Scientist: What surface does the binder cover? The target is a lipoyl-binding domain-containing protein from Carnobacteriaceae, with this sequence: MTIRYSDNGLWVQKAGNEYTLGLSIKGQDDLGEVMFVDLTDTAATIEKNETLIGVEAAKAVTELTAPFAGKLVRKNEGLSENPEALNSTNYSENWIAVLSNVDETEFNALSEKEPQIG

The starting minibinder is: DEEYLESINIEEDDSFEEAYEKAKAAHRFVAKRMFKVFRKNKNDPEKYEELFKLQQKTVDVVRKMKAAENPEELKEVIREFKEVFRELIRIENR

Modelled complex:
């Protein structure tokens, strides 16, 4: 099971043909405490840089976008009622979406090392 | 709209849980609009700075909500969310 990191603060975990995206520790540090998540209606096919969710946090109000294209398998629907899940360091809690039909070259271009905090 | 938010009030017979749900509803209403106004004004540095200051106040109100121990504290939280929303609309309309 392989994990990599996007420049915009996501961890990405490959398991078979599925790629799970979540908020990395670097992403959490950049945003500060998350207070609200806007679960955007997401098309079945996701383009690179398409919005996955809107986030309101202590340091930023922004959109978290897909680092690559893919087919939406599922989203963490609980984030709307429990945005504090994004503040957890547990990947089973801070995940955002699962994509399939991802170009593995795009995944392999992501960093194997989590960026430094600060 | 603003009319919905103004209708959110803690009643004398509300339990703490009922009052807390009302405060959460007020927060969610403000937060949805805040996100939209931020997005529309990301290329206006002066408005963006005003919005960021308002968001910092909103963060403080959310922290008060989470720390609240009685309905009276939540009544104040709701009043503060209503103030945030009014300022948000003033910024949006300039």
């Amino acid at each position: 099971m392989t994990i990599r990191y996007s420049d915009n603060g996501l961890w990405v975990q490959k398991a078979g043909n599925e790629y799970t995206l979540g908020l990395s520790i670097k992403g959490q540090d950049d945003l500060g405490e998350v207070m609200f998540v806007d679960l955007t209606d997401t098309a079945a096919t996701i383009e690179k840089n398409e919005t996955l969710i809107g986030v309101e946090a202590a340091k930023a109000v922004t959109e978290l976008t897909a680092p690559f294209a893919g087919k939406l398998v599922r989203k963490n629907e609980g984030l709307s009622e429990n945005p504090e899940a994004l503040n957890s360091t547990n990947y089973s809690e801070n995940w955002i979406a699962v994509l399939s039909n991802v170009d593995e070259t795009e995944f392999n271009a992501l960093s194997e090392k989590e960026p430094q905090i600060g | 709209d603003e009319e919905y938010l103004e209708s959110i009030n803690i009643e004398e017979d509300d339990s703490f849980e009922e009052a807390y749900e009302k405060a959460k509803a007020a927060h969610r209403f403000v937060a949805k609009r805040m996100f939209k106004v931020f997005r529309k004004n990301k290329n206006d540095p002066e408005k963006y700075e005003e919005l960021f200051k308002l968001q910092q106040k909103t963060v403080d109100v959310v922290r008060k909500m989470k720390a609240a121990e009685n309905p009276e504290e939540l009544k104040e939280v709701i009043r503060e969310f209503k103030e945030v929303f009014r300022e948000l609309i003033r910024i949006e309309n300039r």

Colleague: Its second and third helices cover a patch of strands and loops. The target offers hydrophobic M35, F36 and V61, the small G54, A57 and A58, and charged residues including E33, E56, K59 and E63. All structures and binding changes here are computed, not measured in the lab.

Scientist: If we make Q55K and V59I in the binder's third helix, do we lose affinity?

Colleague: Yes, predicted affinity falls. K55 keeps glutamine's hydrogen bond to the target's A57 backbone and adds one to A58, while I59 meets target M35 and A58 as valine does. But binder F52 and V62 lose their contacts. The larger side chains may shift the helix, though neither can be blamed alone.

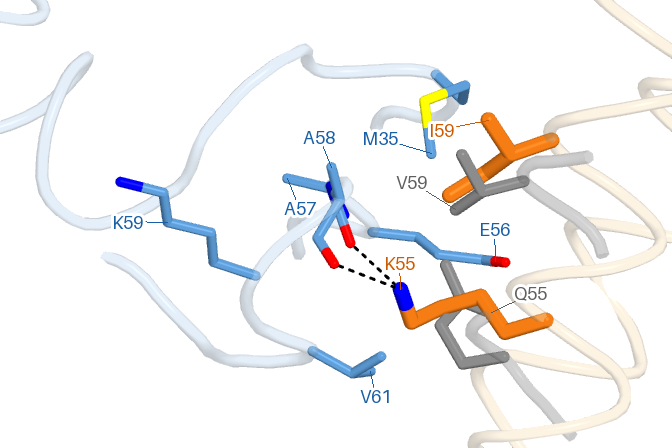
Q55K and V59I near target M35, E56, A57, A58 and V61, with old side chains gray, new ones orange and target residues blue. These views use one predicted model apiece and draw its polar contacts as dashes; some don't hold up in repeat predictions, and the text doesn't count them.

Scientist: Does K32T, in the second helix, weaken or strengthen binding?

Colleague: It strengthens predicted binding. Lysine lies against the target's F36, whereas the shorter threonine only grazes it, and binder F35 gains side-chain contact with target E56. Shortening may let the helix settle closer. This variant becomes the parent, the design that further mutations build on.

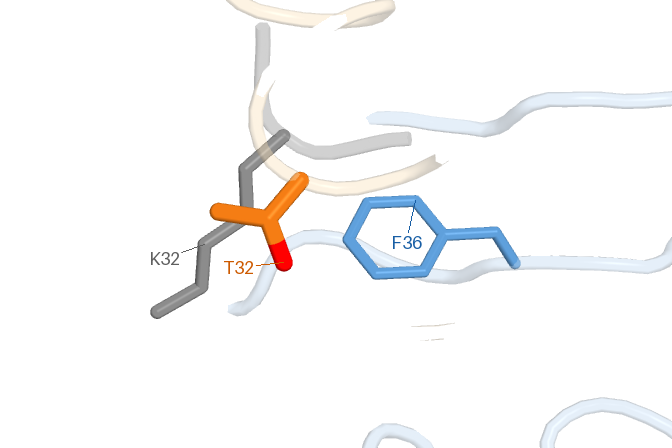
K32T beside target F36.

Scientist: Does the R63F variant enhance binding?

Colleague: No, it reduces predicted binding. The third helix's R63 forms a salt bridge with target E33. Phenylalanine still touches that glutamate but cannot pair with its charge, which probably explains the loss.

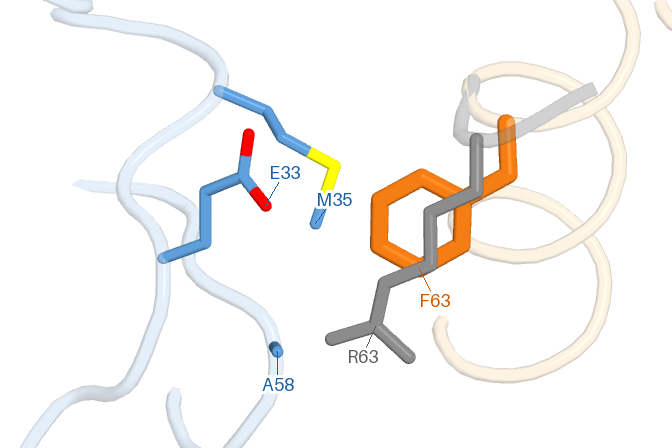
R63F with target E33, M35 and A58.

Scientist: Is binding lost with A31V and F52R?

Colleague: Yes, predicted binding declines sharply. V31 touches target E56 as well as F36, but binder M34 and F35 lose interactions with E56, and binder H27 leaves target M35 for F36 and E56. R52 scarcely reaches target K59, which phenylalanine rests against. Crowding at 31 or charge repulsion at 52 could be responsible.

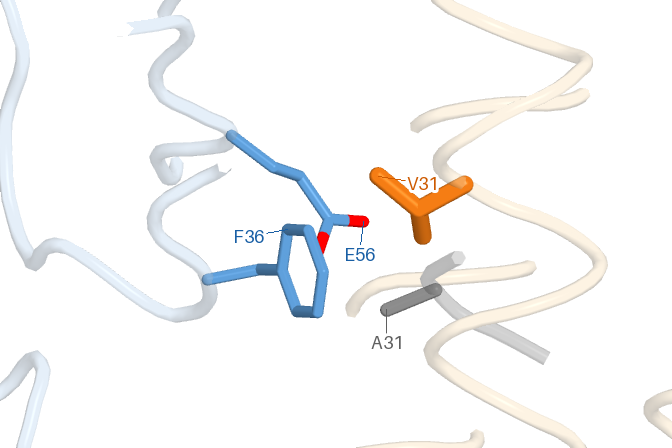
A31V beside target F36 and E56.

Scientist: If we make R39K and F52E, does affinity drop?

Colleague: Yes, it is predicted to drop. K39 forms a salt bridge with target E63, which arginine only brushes in this parent. E52, however, makes no lasting contact, despite having the opposite charge to target K59. Losing the ring's contact may outweigh the bridge, but the effects aren't separated.

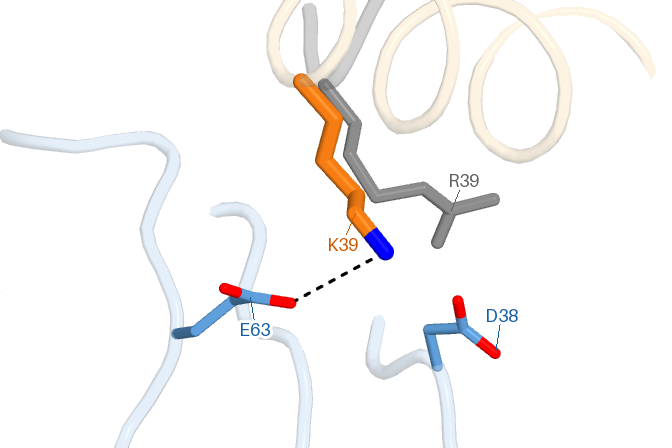
R39K near target D38 and E63.

Scientist: Does the binder mutation F35I weaken or strengthen binding?

Colleague: It strengthens binding in the prediction. Phenylalanine spreads over target G54 and V61 and the acidic D38, E56 and E63. Isoleucine gives up the acids and a backbone hydrogen bond to E56, and nestles among F36, G54, V55 and V61. That nonpolar setting seems to suit a compact, branched side chain. Along the same helix, binder K24 gains a salt bridge to target E81, H27 a hydrogen bond to E56, and R28 a contact with F36. This is the new parent.

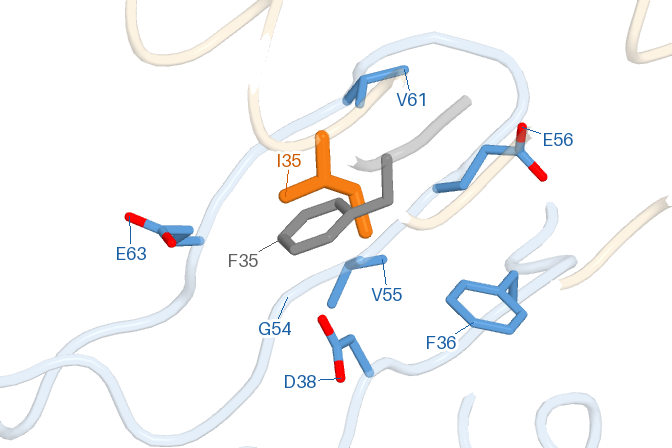
F35I among target F36, G54, V55, E56, V61 and E63.

Scientist: Does the K66R variant improve binding?

Colleague: No, predicted binding is essentially unaltered. Both side chains reach from the third helix to form a salt bridge with target E33. Arginine adds hydrogen bonds to the target's V34 and M35 backbone, without clear benefit, so lysine stays.

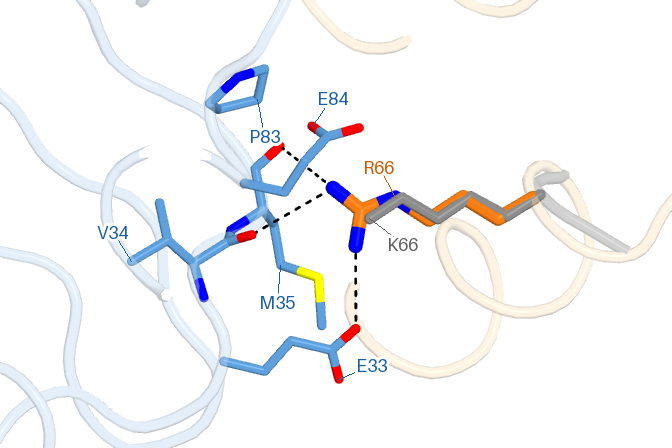
K66R near target E33, V34 and M35.

Scientist: Is binding lost with K24R?

Colleague: No, it's predicted to be preserved. Arginine keeps lysine's salt bridge to target E81 and adds a hydrogen bond to its backbone. Either positive side chain seems to serve, and the parent is unchanged.

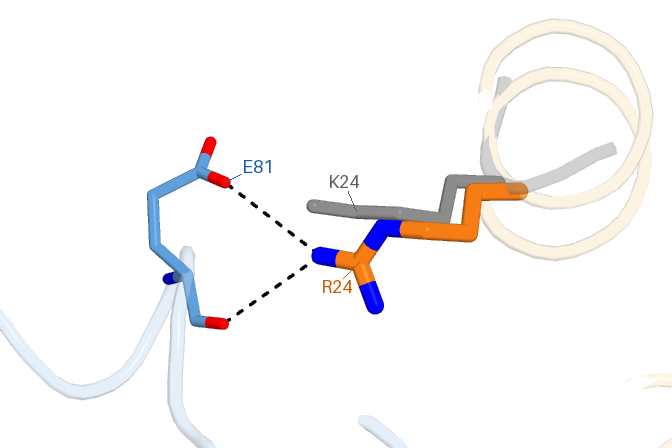
K24R beside target E81.

Scientist: If we combine V59E and K66R, do we lose affinity?

Colleague: Yes, computed affinity falls steeply. R66 still pairs with target E33. E59 takes valine's place against target M35 and A58, and binder Q55 and Q56 lose their hydrogen bonds to the A57 and A58 backbone. Since K66R alone is neutral, the likely cause is a charge pressed against a nonpolar surface.

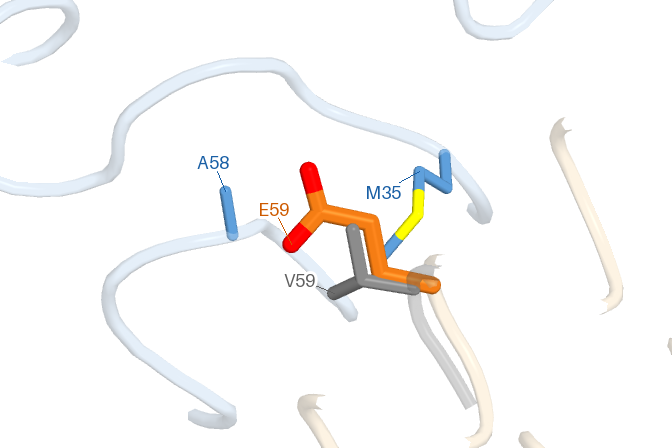
V59E against target M35 and A58.

Scientist: Does F52H weaken or strengthen binding?

Colleague: Neither; the prediction is steady. Histidine makes only glancing contact with target K59, so phenylalanine's closer fit appears dispensable in this parent. The earlier variants with a charge at 52 may have suffered from that charge or from their other mutations. F52 stays.

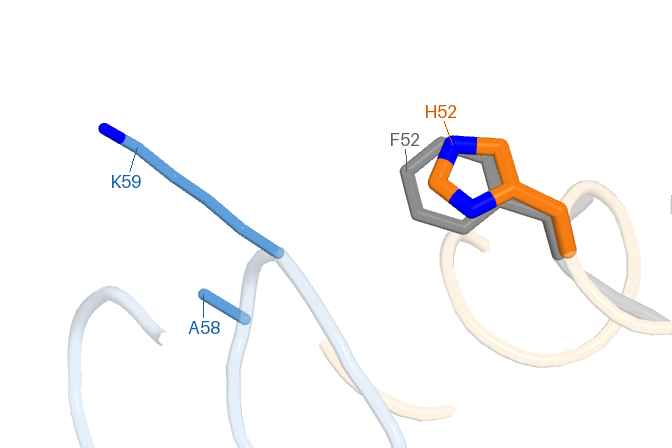
F52H near target A58 and K59.

Scientist: Does the variant with R39Y and V59E enhance binding?

Colleague: No, it greatly reduces predicted binding. Tyrosine touches target E63 but cannot form the salt bridge arginine makes in this parent. E59 again sits against target M35 and A58, and binder R63 loses its bridge to target E33. Both V59E variants fare badly, which points to that glutamate, though R39Y may contribute.

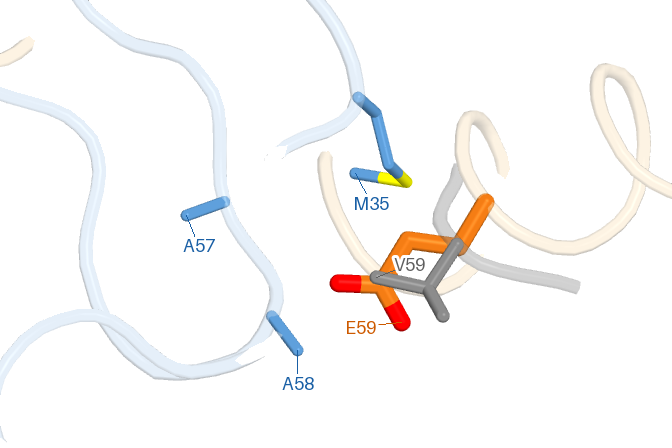
V59E with target M35, A57 and A58.

Scientist: Is binding lost with I35Y?

Colleague: Yes, modelled binding declines. Tyrosine behaves much like the original phenylalanine, reaching target D38 and E56 and restoring the backbone hydrogen bond, while leaving F36, V55 and V61. The contacts that binder K24, H27 and R28 gain with isoleucine disappear. An aromatic ring here seems to seat the helix less favorably.

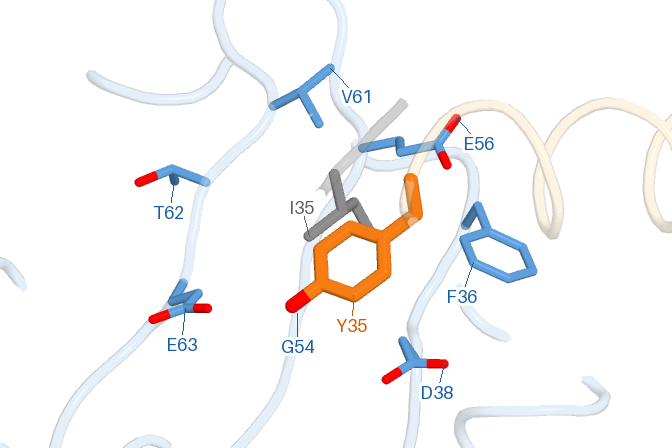
I35Y among target F36, D38, G54, E56 and V61.

Scientist: If we make R28A and N41A, both in the second helix, do we lose affinity?

Colleague: No, we're predicted to gain it. A28 keeps contact with target F36 but gives up arginine's salt bridge to target E81. Position 41 has no lasting target contact as either residue. The contacts don't explain the gain. Alanine favors helices, which could help, but neither mutation can take the credit alone. Both pass into the new parent.

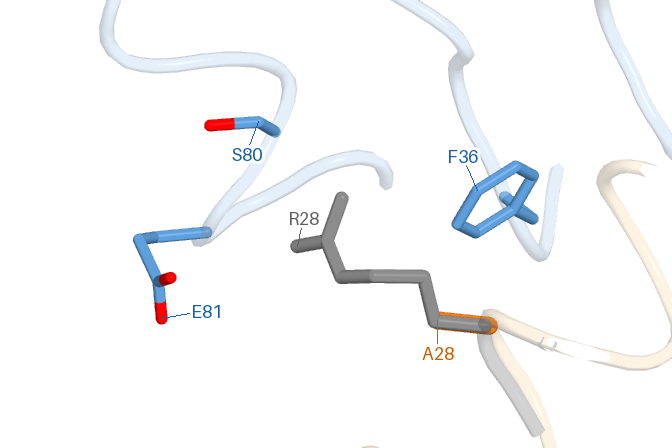
R28A near target F36, S80 and E81.

Scientist: On this parent, does K66R weaken or strengthen binding?

Colleague: Neither; predicted binding holds steady. Arginine simply takes over lysine's salt bridge to target E33. The charge seems to matter more than which residue carries it, and K66 remains.

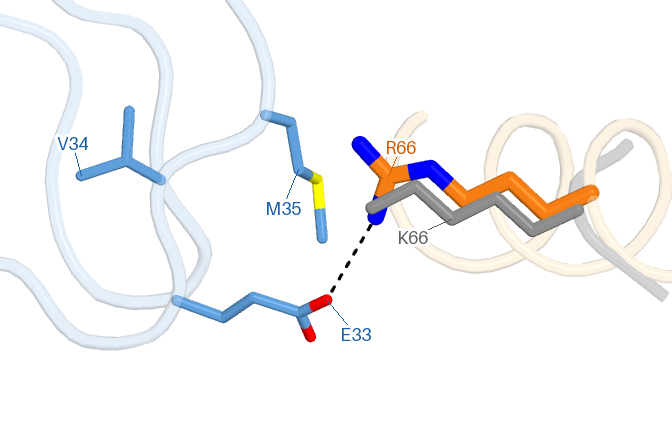
K66R beside target E33, V34 and M35.

Scientist: Does the variant with I35W and F38V enhance binding?

Colleague: No, predicted binding is much weaker. Tryptophan keeps isoleucine's partners and extends to target D38 and E63, while V38 loses phenylalanine's contact with target V61. The binder shifts, with its A28, A31 and M34 all losing contacts. Excess bulk at 35, a gap at 38, or both could account for it.

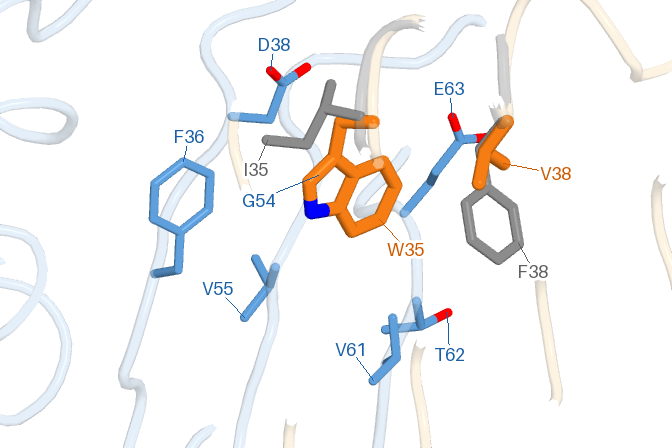
I35W and F38V near target F36, D38, G54, V55, V61 and E63, with the old binder laid onto the new pose.

Scientist: Is binding lost with Q55H and K66R?

Colleague: No, it's preserved in the prediction. Histidine drops glutamine's hydrogen bond to target E56, but still lies against E56 and V61 and bonds to the A57 backbone. R66 keeps the bridge to target E33. Either residue seems adequate at 55, and the parent stands.

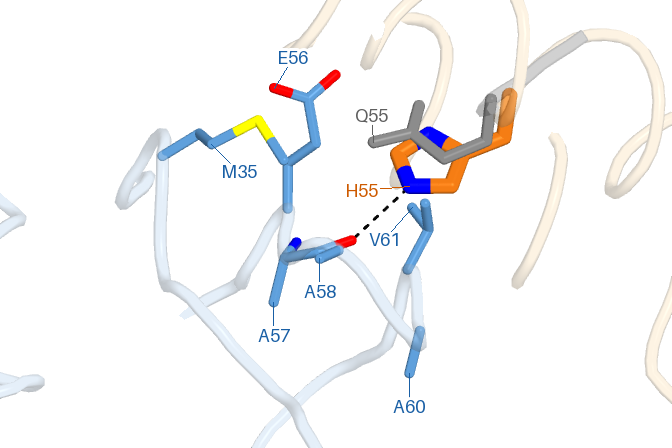
Q55H near target E56, A57, A58 and V61.

Scientist: If we make Q56E, do we lose affinity?

Colleague: No, predicted affinity is kept. Binder Q56 only skims target A58, and glutamate makes no lasting contact. A negative charge seems tolerable at this edge of the third helix, but with no gain it isn't carried forward.

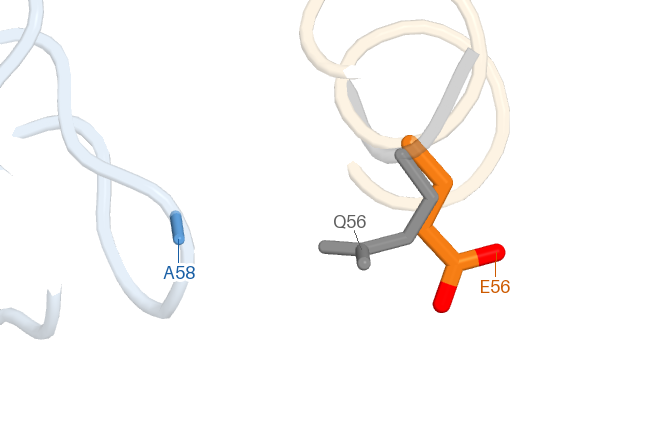
Q56E beside target A58.

Scientist: Does M34K weaken or strengthen binding?

Colleague: Neither; computed binding is about the same. Lysine keeps methionine's contact with target V61 and adds a salt bridge to target E56. The cost of pulling those charges out of water may cancel the benefit. Methionine stays.

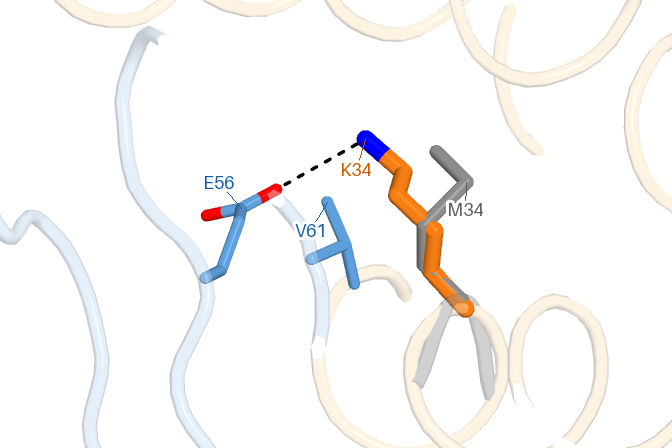
M34K with target E56 and V61.

Scientist: Which design is best overall?

Colleague: The parent carrying R28A, K32T, F35I and N41A. Its predicted binding is far better than the starting design's, and its modelled interface is confident. The sequence is: DEEYLESINIEEDDSFEEAYEKAKAAHAFVATRMIKVFRKAKNDPEKYEELFKLQQKTVDVVRKMKAAENPEELKEVIREFKEVFRELIRIENR

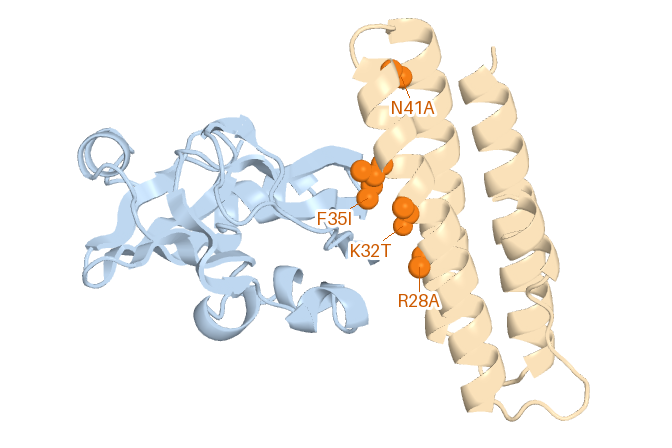
The final complex, with the target pale blue, the binder pale orange and side chains that differ from the start as orange spheres.

Scientist: So what does this target want from a binder?

Colleague: The predictions favor a snug nonpolar center. The binder's I35 fits among target F36, G54, V55 and V61, its V59 covers target M35 and A58, and its V62 also meets M35. Small binder residues at 28 and 31 lie against target F36, with threonine preferred to lysine at 32, while binder M34 and F38 cover target V61.

Around that center, the favored design has polar partners: binder H27 for target E56, glutamine or histidine at 55 for the A57 backbone, and positive side chains at 39 for target E63 and at 63 and 66 for target E33. Binder positions 24, 34, 52 and 56 tolerate some change.

The predictions argue against aromatic rings at binder 35, glutamate at 59 and replacing R63 with phenylalanine. Extra bulk at 31 or 59, a smaller residue at 38 and a charge at 52 are suspect, though seen only in paired mutations. Extra hydrogen bonds and salt bridges at the rim bring little predicted benefit on their own.